The site on HypC, a probable bacterial hydrogenase accessory protein, posed a mixed chemical problem: its loops set hydrophobic side chains right beside aspartates, so a binder had to cover greasy surface without stranding polar groups. Everything said here about structures and binding comes from computational prediction, not measurement.

The target: MCLAIPMRVTKVEGDPDDFTTNQIATVDVDGISKEIRLDIVDHWPSIGDYLIIHAGFAIHSLEPKEAERNLELLRELAASTPDELLYKIP

The starting nanobody: EVQLLESGGGEVQPGGSLRLSCAASGFTISISIVSWYRQAPGKQREWVSTIRPFDRTSYAESVKGRFTISRDNAKNTLYLQMSSLRAEDTAVYYCAKHELSDDRPPPESPIYWGQGTLVTVKP

Backbone model:
Amino acid sequence: MCLAIPMRVTKVEGDPDDFTTNQIATVDVDGISKEIRLDIVDHWPSIGDYLIIHAGFAIHSLEPKEAERNLELLRELAASTPDELLYKIP
Amino acid sequence: EVQLLESGGGEVQPGGSLRLSCAASGFTISISIVSWYRQAPGKQREWVSTIRPFDRTSYAESVKGRFTISRDNAKNTLYLQMSSLRAEDTAVYYCAKHELSDDRPPPESPIYWGQGTLVTVKP
């Protein structure tokens, strides 16, 4: 099981109270924008929040302070790894 | 195999109440996106209400405050409690499960449908 990397929200589309509207956030991953589905997220995000993503769907939205803790942990794990197996961590 | 079986439809007087049920099999309702839709004679099928994981619910404006979507996770069953019924609520009501696709938004995602249950509100 891989540790989920929080990804920062740069745009939010749709109305959480109207399922027939888009349910999409855009996140930044290493300067690349990706669209993420908000259909099953626990809390609707604001721009600047971070998403925990599985298979193109957000599961959890995190305020920036919570996300920074997760990112710091991931960076510590990456720094302690002797191999080059970390090529996909932002 | 995904299967959805609606029940509870019937005739009611204006102002009356009715509870629809949708027994689900082949998937776990508590972690799924499930909805009620309805289709009145001569009209297109329209969205009524959705329940999502983490008990996120939403309603079409025409039913807000009168209808309540809920589920019983132990019975794997979706409900629609309808109250203050009006003639315009007459329709075949469908239970639907939305397929989670990584490349399509909800209005365009694949939907599994039940057979429908008829609700008639007498004039």

Numbering runs sequentially along each chain, not by an antibody scheme. The nanobody initially reached target Phe19 with all three CDRs and laid CDR2 along target Leu38 to Asp42. Below, substituted residues are always the binder's and the residues they contact are the target's. The baseline is the best design so far.

Round 1 tried Leu100Pro in CDR3, where leucine rested against Ile40 and Phe57. The predicted effect on binding was neutral, so leucine stayed. Proline kept only Phe57, but a new salt bridge from binder Glu108 to Arg37 may have compensated.

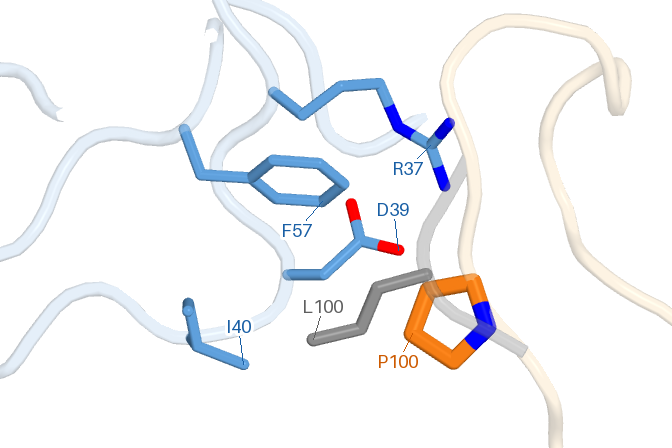
Leu100Pro near target Ile40 and Phe57, with the old side chain gray, the new one orange and target residues blue. Each close-up shows one of several predicted models, with close polar atoms joined by dashes; some don't hold up in repeat predictions, and the text doesn't count them.

Round 2 combined Arg52Gln in CDR2 with Pro106Phe in CDR3. Arginine had touched Phe19 and hydrogen-bonded to Gln23 and the Pro16 and Asp39 backbones, while proline lay against Phe19 and Asp39. Predicted binding improved, and both entered the baseline. Glutamine kept all but the Pro16 bond, and phenylalanine added Asn22, Gln23 and Arg37. Either the compact amide or the broader ring could have helped.

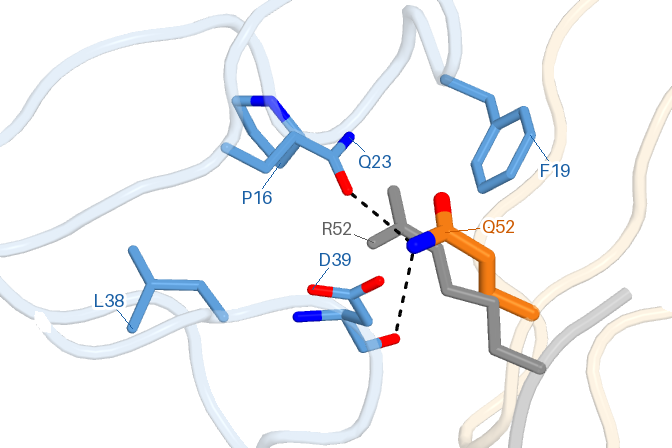
Arg52Gln among target Pro16, Phe19, Gln23 and Asp39.

Round 3 made Asp102Glu in CDR3, where aspartate grazed Ala55 and Phe57. The expectation was essentially unchanged binding, and the baseline stood. Glutamate also brushed Gly56, apparently too lightly to matter.

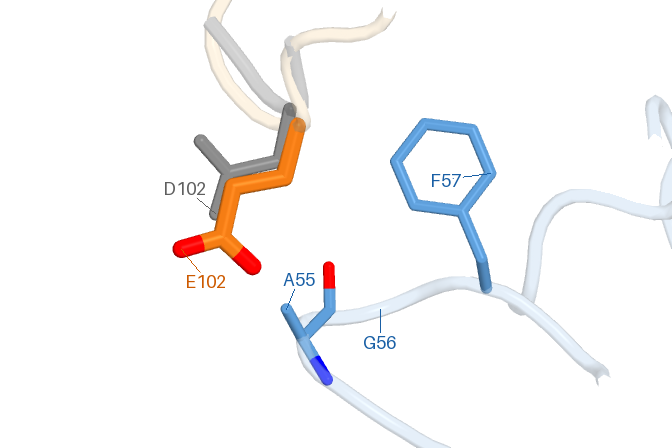
Asp102Glu beside target Ala55, Gly56 and Phe57.

Round 4 paired Ile33His in CDR1 with Pro53Asp in CDR2, replacing contacts with Phe19 and Ile40, respectively. The variant was modelled as a far worse binder than the baseline and was dropped. It could not be placed reliably, though polar groups plausibly suited those hydrophobic partners poorly.

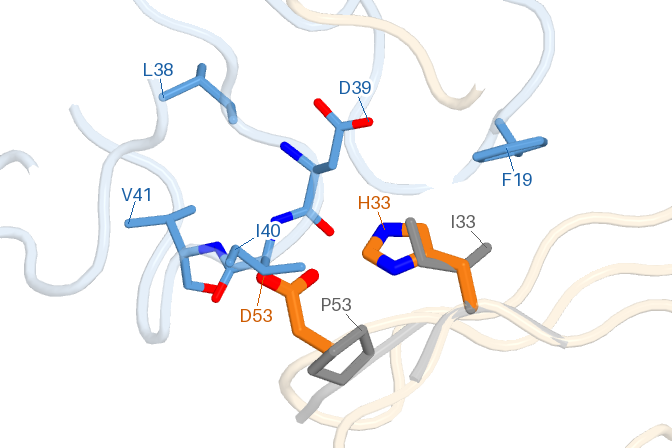
Ile33His and Pro53Asp, laid onto the earlier pose near target Phe19 and Ile40.

Round 5 brought Ile31Ser in CDR1, Asp102Glu again and the reversion Phe106Pro. Ile31 had no stable partner, Asp102 skimmed Ala55 and Phe57, and Phe106 covered Phe19, Asn22, Gln23, Arg37 and Asp39. Against the baseline, this variant was predicted to be the stronger binder, and all three were kept. Serine made no lasting contact, glutamate hydrogen-bonded to the Gly56 backbone, and proline met Phe19 and Asp39 while its backbone bonded to Arg37. Since Asp102Glu alone had been neutral, the gain presumably needed at least one of its companions.

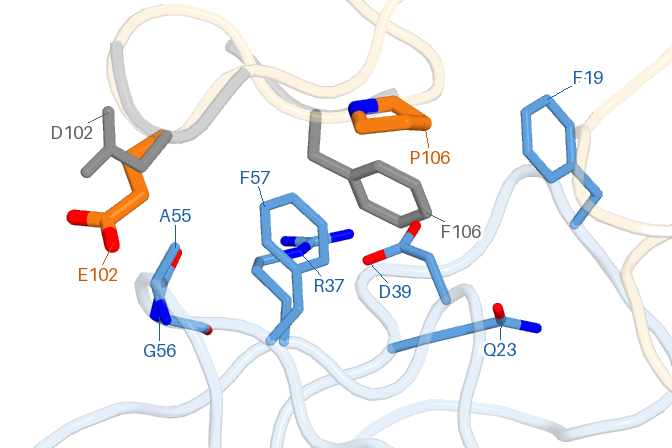
Phe106Pro and Asp102Glu with target Phe19, Arg37, Asp39 and Gly56.

Round 6 tested Gln52Asn, Glu102Arg and Pro106Ala. Glutamine had engaged Phe19, Gln23 and Asp39, glutamate Gly56, and proline Phe19, Arg37 and Asp39. The computed call was strongly unfavorable, and none was retained. Asparagine traded Phe19 and Gln23 for Ile40 and Val41, arginine moved to Ala55, and alanine's backbone bonded to Asp39 instead of Arg37. Binder Arg56 also lost Asp39 and Trp44, suggesting a disturbed CDR2, though no single substitution could be blamed.

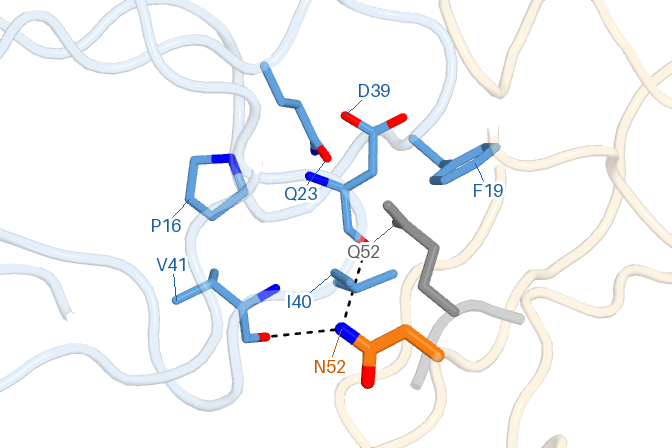
Gln52Asn among target Phe19, Gln23, Asp39 and Val41.

Round 7 introduced Pro105Asp in CDR3, where proline leaned on Arg37. Modelled binding deteriorated, so proline remained. Aspartate found no steady partner despite the nearby positive charge, and it may have loosened the loop or been unwelcome near an acidic surface.

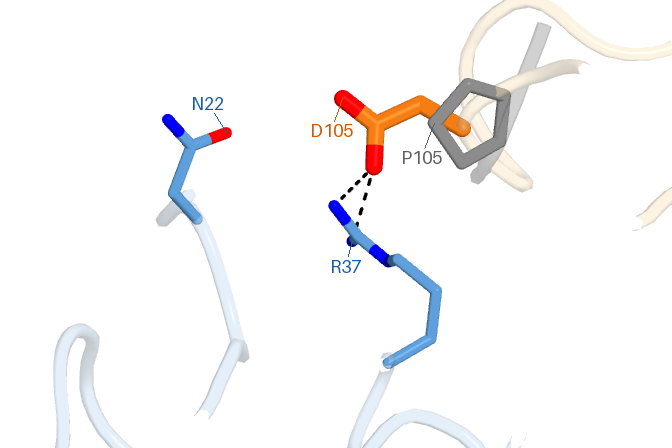
Pro105Asp near target Asn22 and Arg37.

Round 8 joined Pro53Gly and Phe54Tyr in CDR2, where proline touched Ile40 and phenylalanine lay over Val41 and Asp42. The pair was expected to weaken binding greatly and was discarded. Tyrosine kept the same partners, while glycine only grazed Asp39, Ile40 and Val41. Lost packing and rigidity seemed likely causes, although the added hydroxyl could not be cleared.

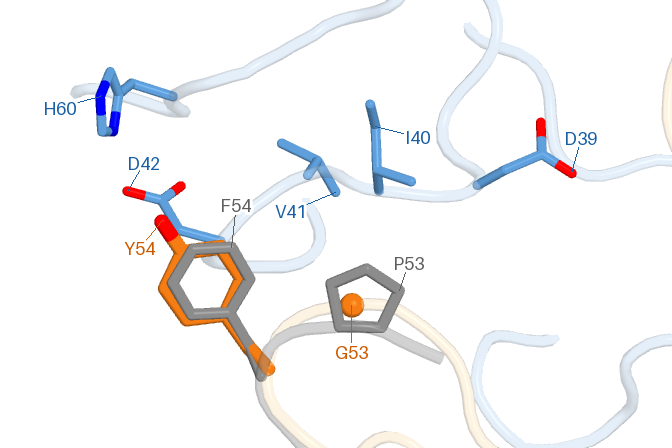
Phe54Tyr and Pro53Gly beside target Ile40, Val41 and Asp42.

Round 9 made Glu102Gly and Pro105Leu, at positions that contacted Gly56 and Arg37, respectively. The variant was predicted to bind about as well as the baseline, which stayed. Both new residues made only glancing contact, so neither position seemed essential, though a new backbone bond from binder Arg104 to Arg37 may have offset the losses.

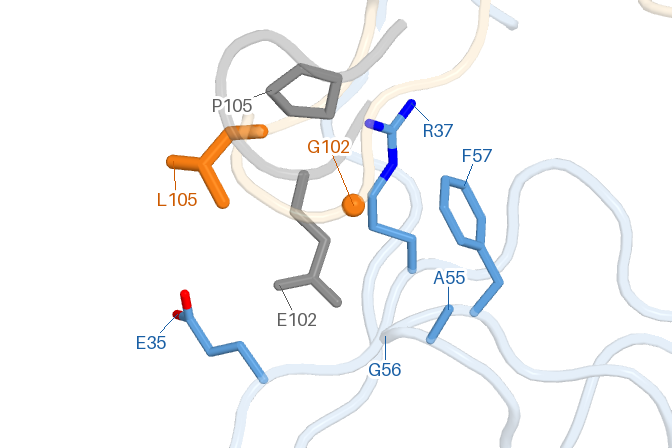
Glu102Gly and Pro105Leu with target Glu35, Arg37, Gly56 and Phe57.

Round 10 applied Pro53Val to the proline facing Ile40. Versus the baseline, this was computed to be the weaker binder and was set aside. Valine still reached Ile40, but binder Arg56 lost its bond to the Asp39 backbone. Proline therefore probably shaped the loop as well as supplying nonpolar surface.

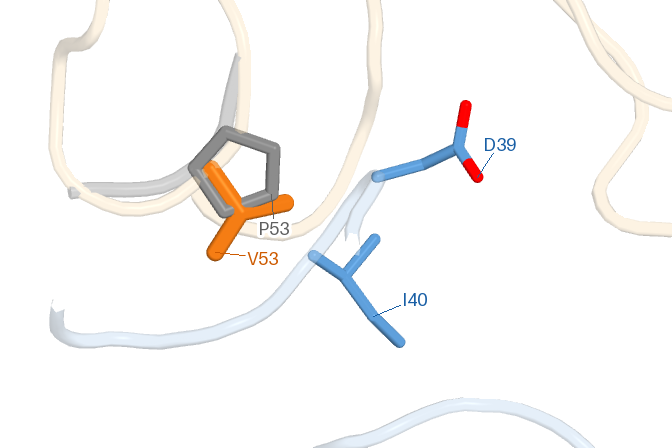
Pro53Val next to target Asp39 and Ile40.

Round 11 coupled Pro53Arg with Thr57Ile in CDR2. Proline had sat on Ile40, and threonine just reached Asp17. The predicted verdict was unfavorable, leaving the baseline intact. Both replacements kept those partners, so the contacts did not explain the decline, but losing proline's constraint again might.

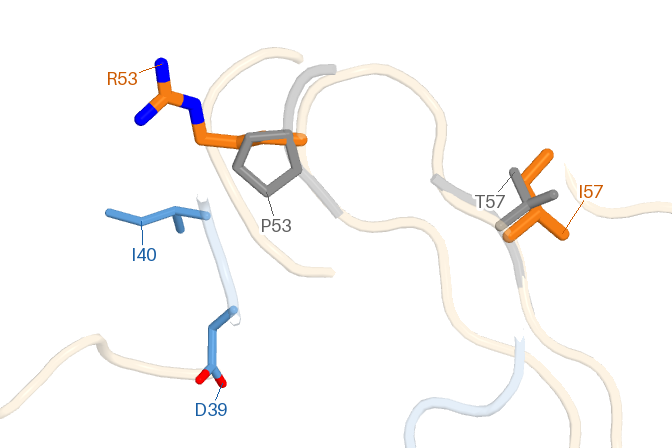
Pro53Arg and Thr57Ile with target Asp39 and Ile40.

Round 12 tried Arg56Ala in CDR2. Arginine had lain against Pro16 and Trp44 and hydrogen-bonded to the Leu38 and Asp39 backbones. Predicted binding fell sharply, and arginine stayed. No trustworthy arrangement of the complex emerged, but alanine has neither the reach nor the side-chain donors for backbone carbonyls, so an anchor had probably gone.

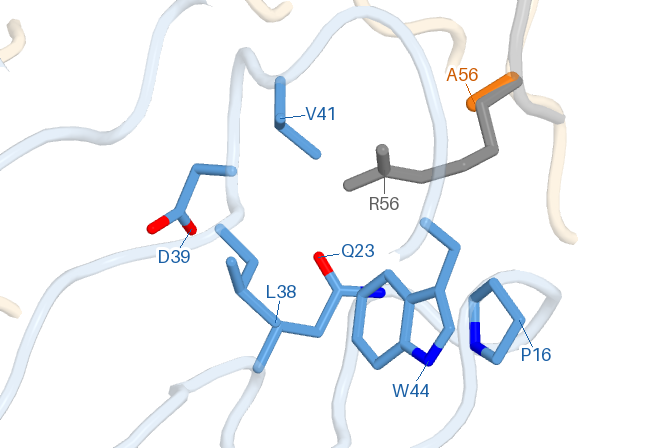
Arg56Ala, laid onto the earlier pose near target Pro16, Leu38, Asp39 and Trp44.

Round 13 combined Ile33Phe and Pro105Val, where isoleucine bridged Phe19 and Ile40 and proline met Arg37. The models suggested much weaker binding, and both were rejected. Phenylalanine touched Phe19 and Asp39, while valine had no regular partner. Binder Gln52 and Pro106 lost Phe19 and binder Leu100 lost Ile40, as though the ring crowded its neighbors, although its effect was not isolated.

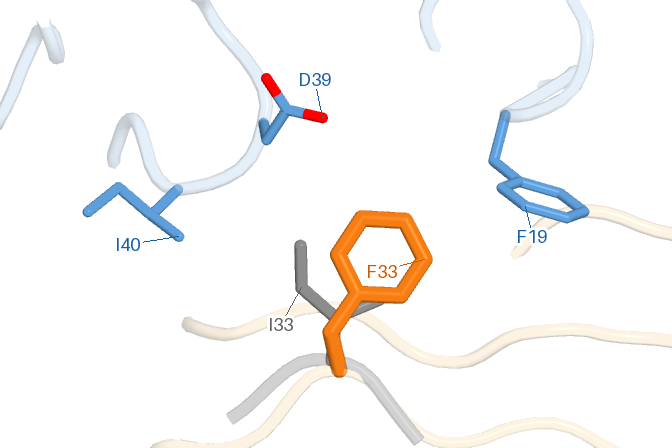
Ile33Phe beside target Phe19, Asp39 and Ile40.

Round 14 made Leu100Trp at the contact with Ile40 and Phe57. The variant was a worse predicted binder than the baseline and went no further. Tryptophan held both partners, but binder Pro107 came off Phe19, perhaps because the extra bulk displaced CDR3.

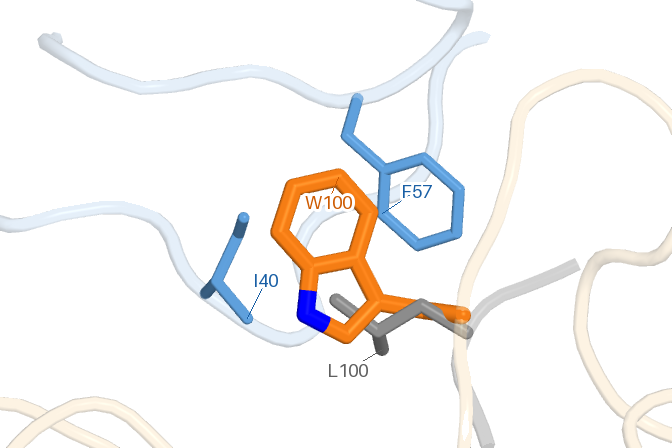
Leu100Trp with target Ile40 and Phe57.

Round 15 paired Phe54Asn with Ser58Asn in CDR2. Phenylalanine had covered Val41 and Asp42, and serine had hydrogen-bonded to the backbone of Asp17, Asp18 and Phe19. Next to the baseline, this was modelled as much the weaker binder and was abandoned. Its placement was too uncertain to read contacts from, but losing either the aromatic surface or serine's close fit could have been responsible.

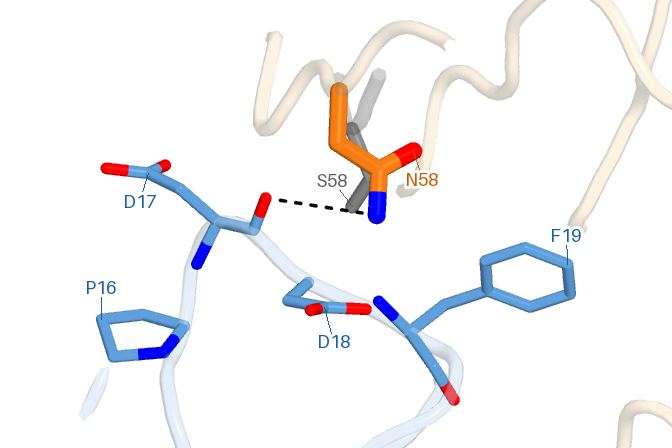
Ser58Asn along target Asp17, Asp18 and Phe19.

Round 16 tested Leu100Ile and Ser101Arg in CDR3, where leucine spanned Ile40 and Phe57 and serine skimmed Phe57. The computed call was unfavorable, so neither was adopted. Isoleucine kept only Phe57, which arginine merely brushed. Binder Ile33 also lost Ile40 and binder Pro107 lost Phe19. Those wider losses may have mattered more, since Leu100Pro had given up Ile40 without evident cost.

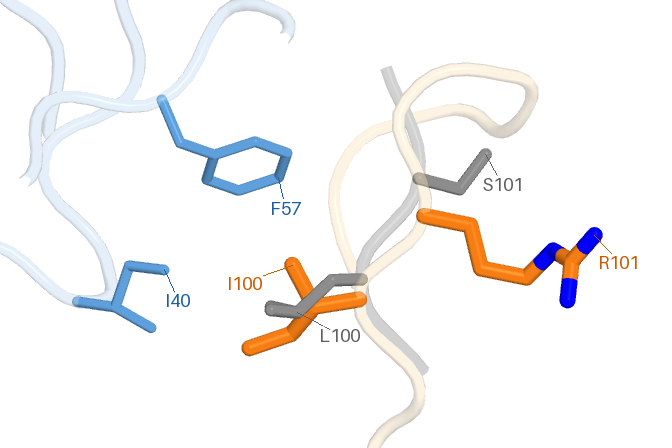
Leu100Ile and Ser101Arg near target Ile40 and Phe57.

Round 17 introduced Pro107Met in CDR3, where proline touched Phe19. Modelled binding improved over the baseline, and methionine was carried forward. It lay against both Phe19 and Thr20, so its long, flexible, nonpolar chain probably covered this loop more fully. The gain came even though binder Pro105 left Arg37.

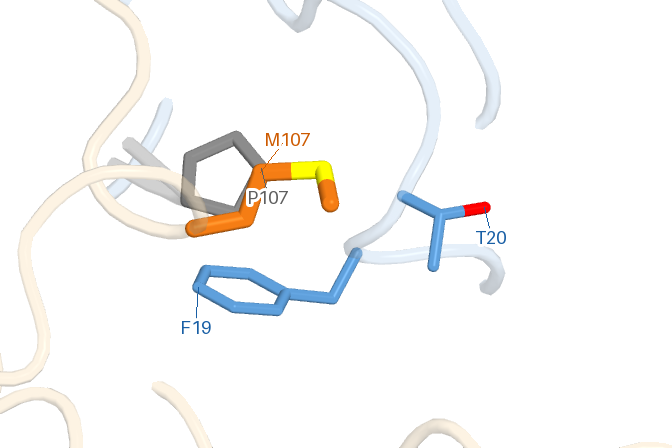
Pro107Met beside target Phe19 and Thr20.

Round 18 combined Gln52Leu and Phe54Arg. Glutamine had touched Phe19 and bonded to Gln23 and the Asp39 backbone, while phenylalanine rested on Val41 and Asp42. The pair was expected to weaken binding severely and was not kept. Leucine met Phe19 and Asp39 without hydrogen bonds, and arginine formed a salt bridge with Asp42 but lost Val41. The charge pair apparently could not repay those losses.

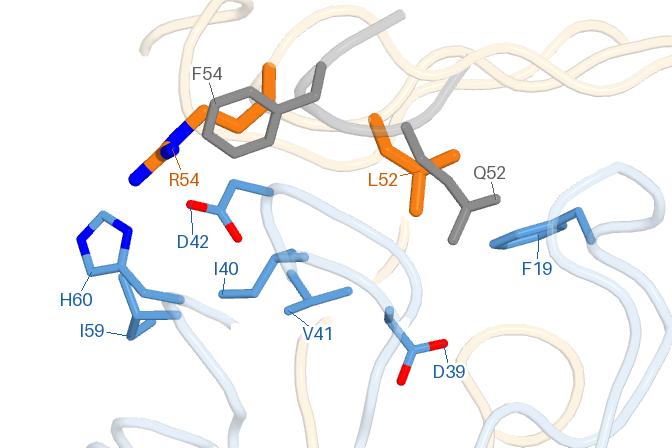
Gln52Leu and Phe54Arg with target Phe19, Asp39, Val41 and Asp42.

The best design overall came from round 17 and carried Ile31Ser, Arg52Gln, Asp102Glu and Pro107Met. It was predicted to bind far better than the start, with a confidently modelled interface.

Its sequence: EVQLLESGGGEVQPGGSLRLSCAASGFTISSSIVSWYRQAPGKQREWVSTIQPFDRTSYAESVKGRFTISRDNAKNTLYLQMSSLRAEDTAVYYCAKHELSEDRPPMESPIYWGQGTLVTVKP

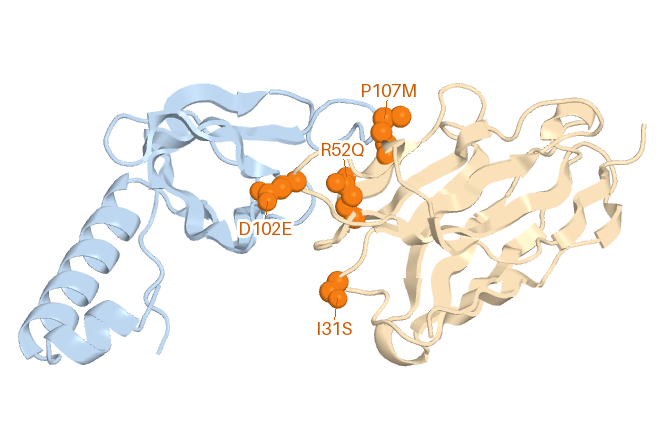
The whole final complex, with the target pale blue, the binder pale orange and side chains that differ from the start as orange spheres.

For this target, the predictions favored well-fitted nonpolar cover over Phe19, Thr20 and Ile40, supplied by binder Ile33, Pro53, Leu100, Pro106 and Met107, with binder Phe54 over Val41. They also favored CDR2 side chains that hydrogen-bond to exposed target backbone: glutamine at 52, arginine at 56 and a small serine at 58. Single substitutions gave the clearest support for Pro53, Arg56 and Met107, while most other preferences rested on combined changes, and binder position 102 looked fairly tolerant. The predictions argued against truncating Arg56, replacing Pro53, putting large aromatics at 33 or 100, placing aspartate at 105, and trading hydrophobic packing or backbone hydrogen bonds for a tempting charge pair.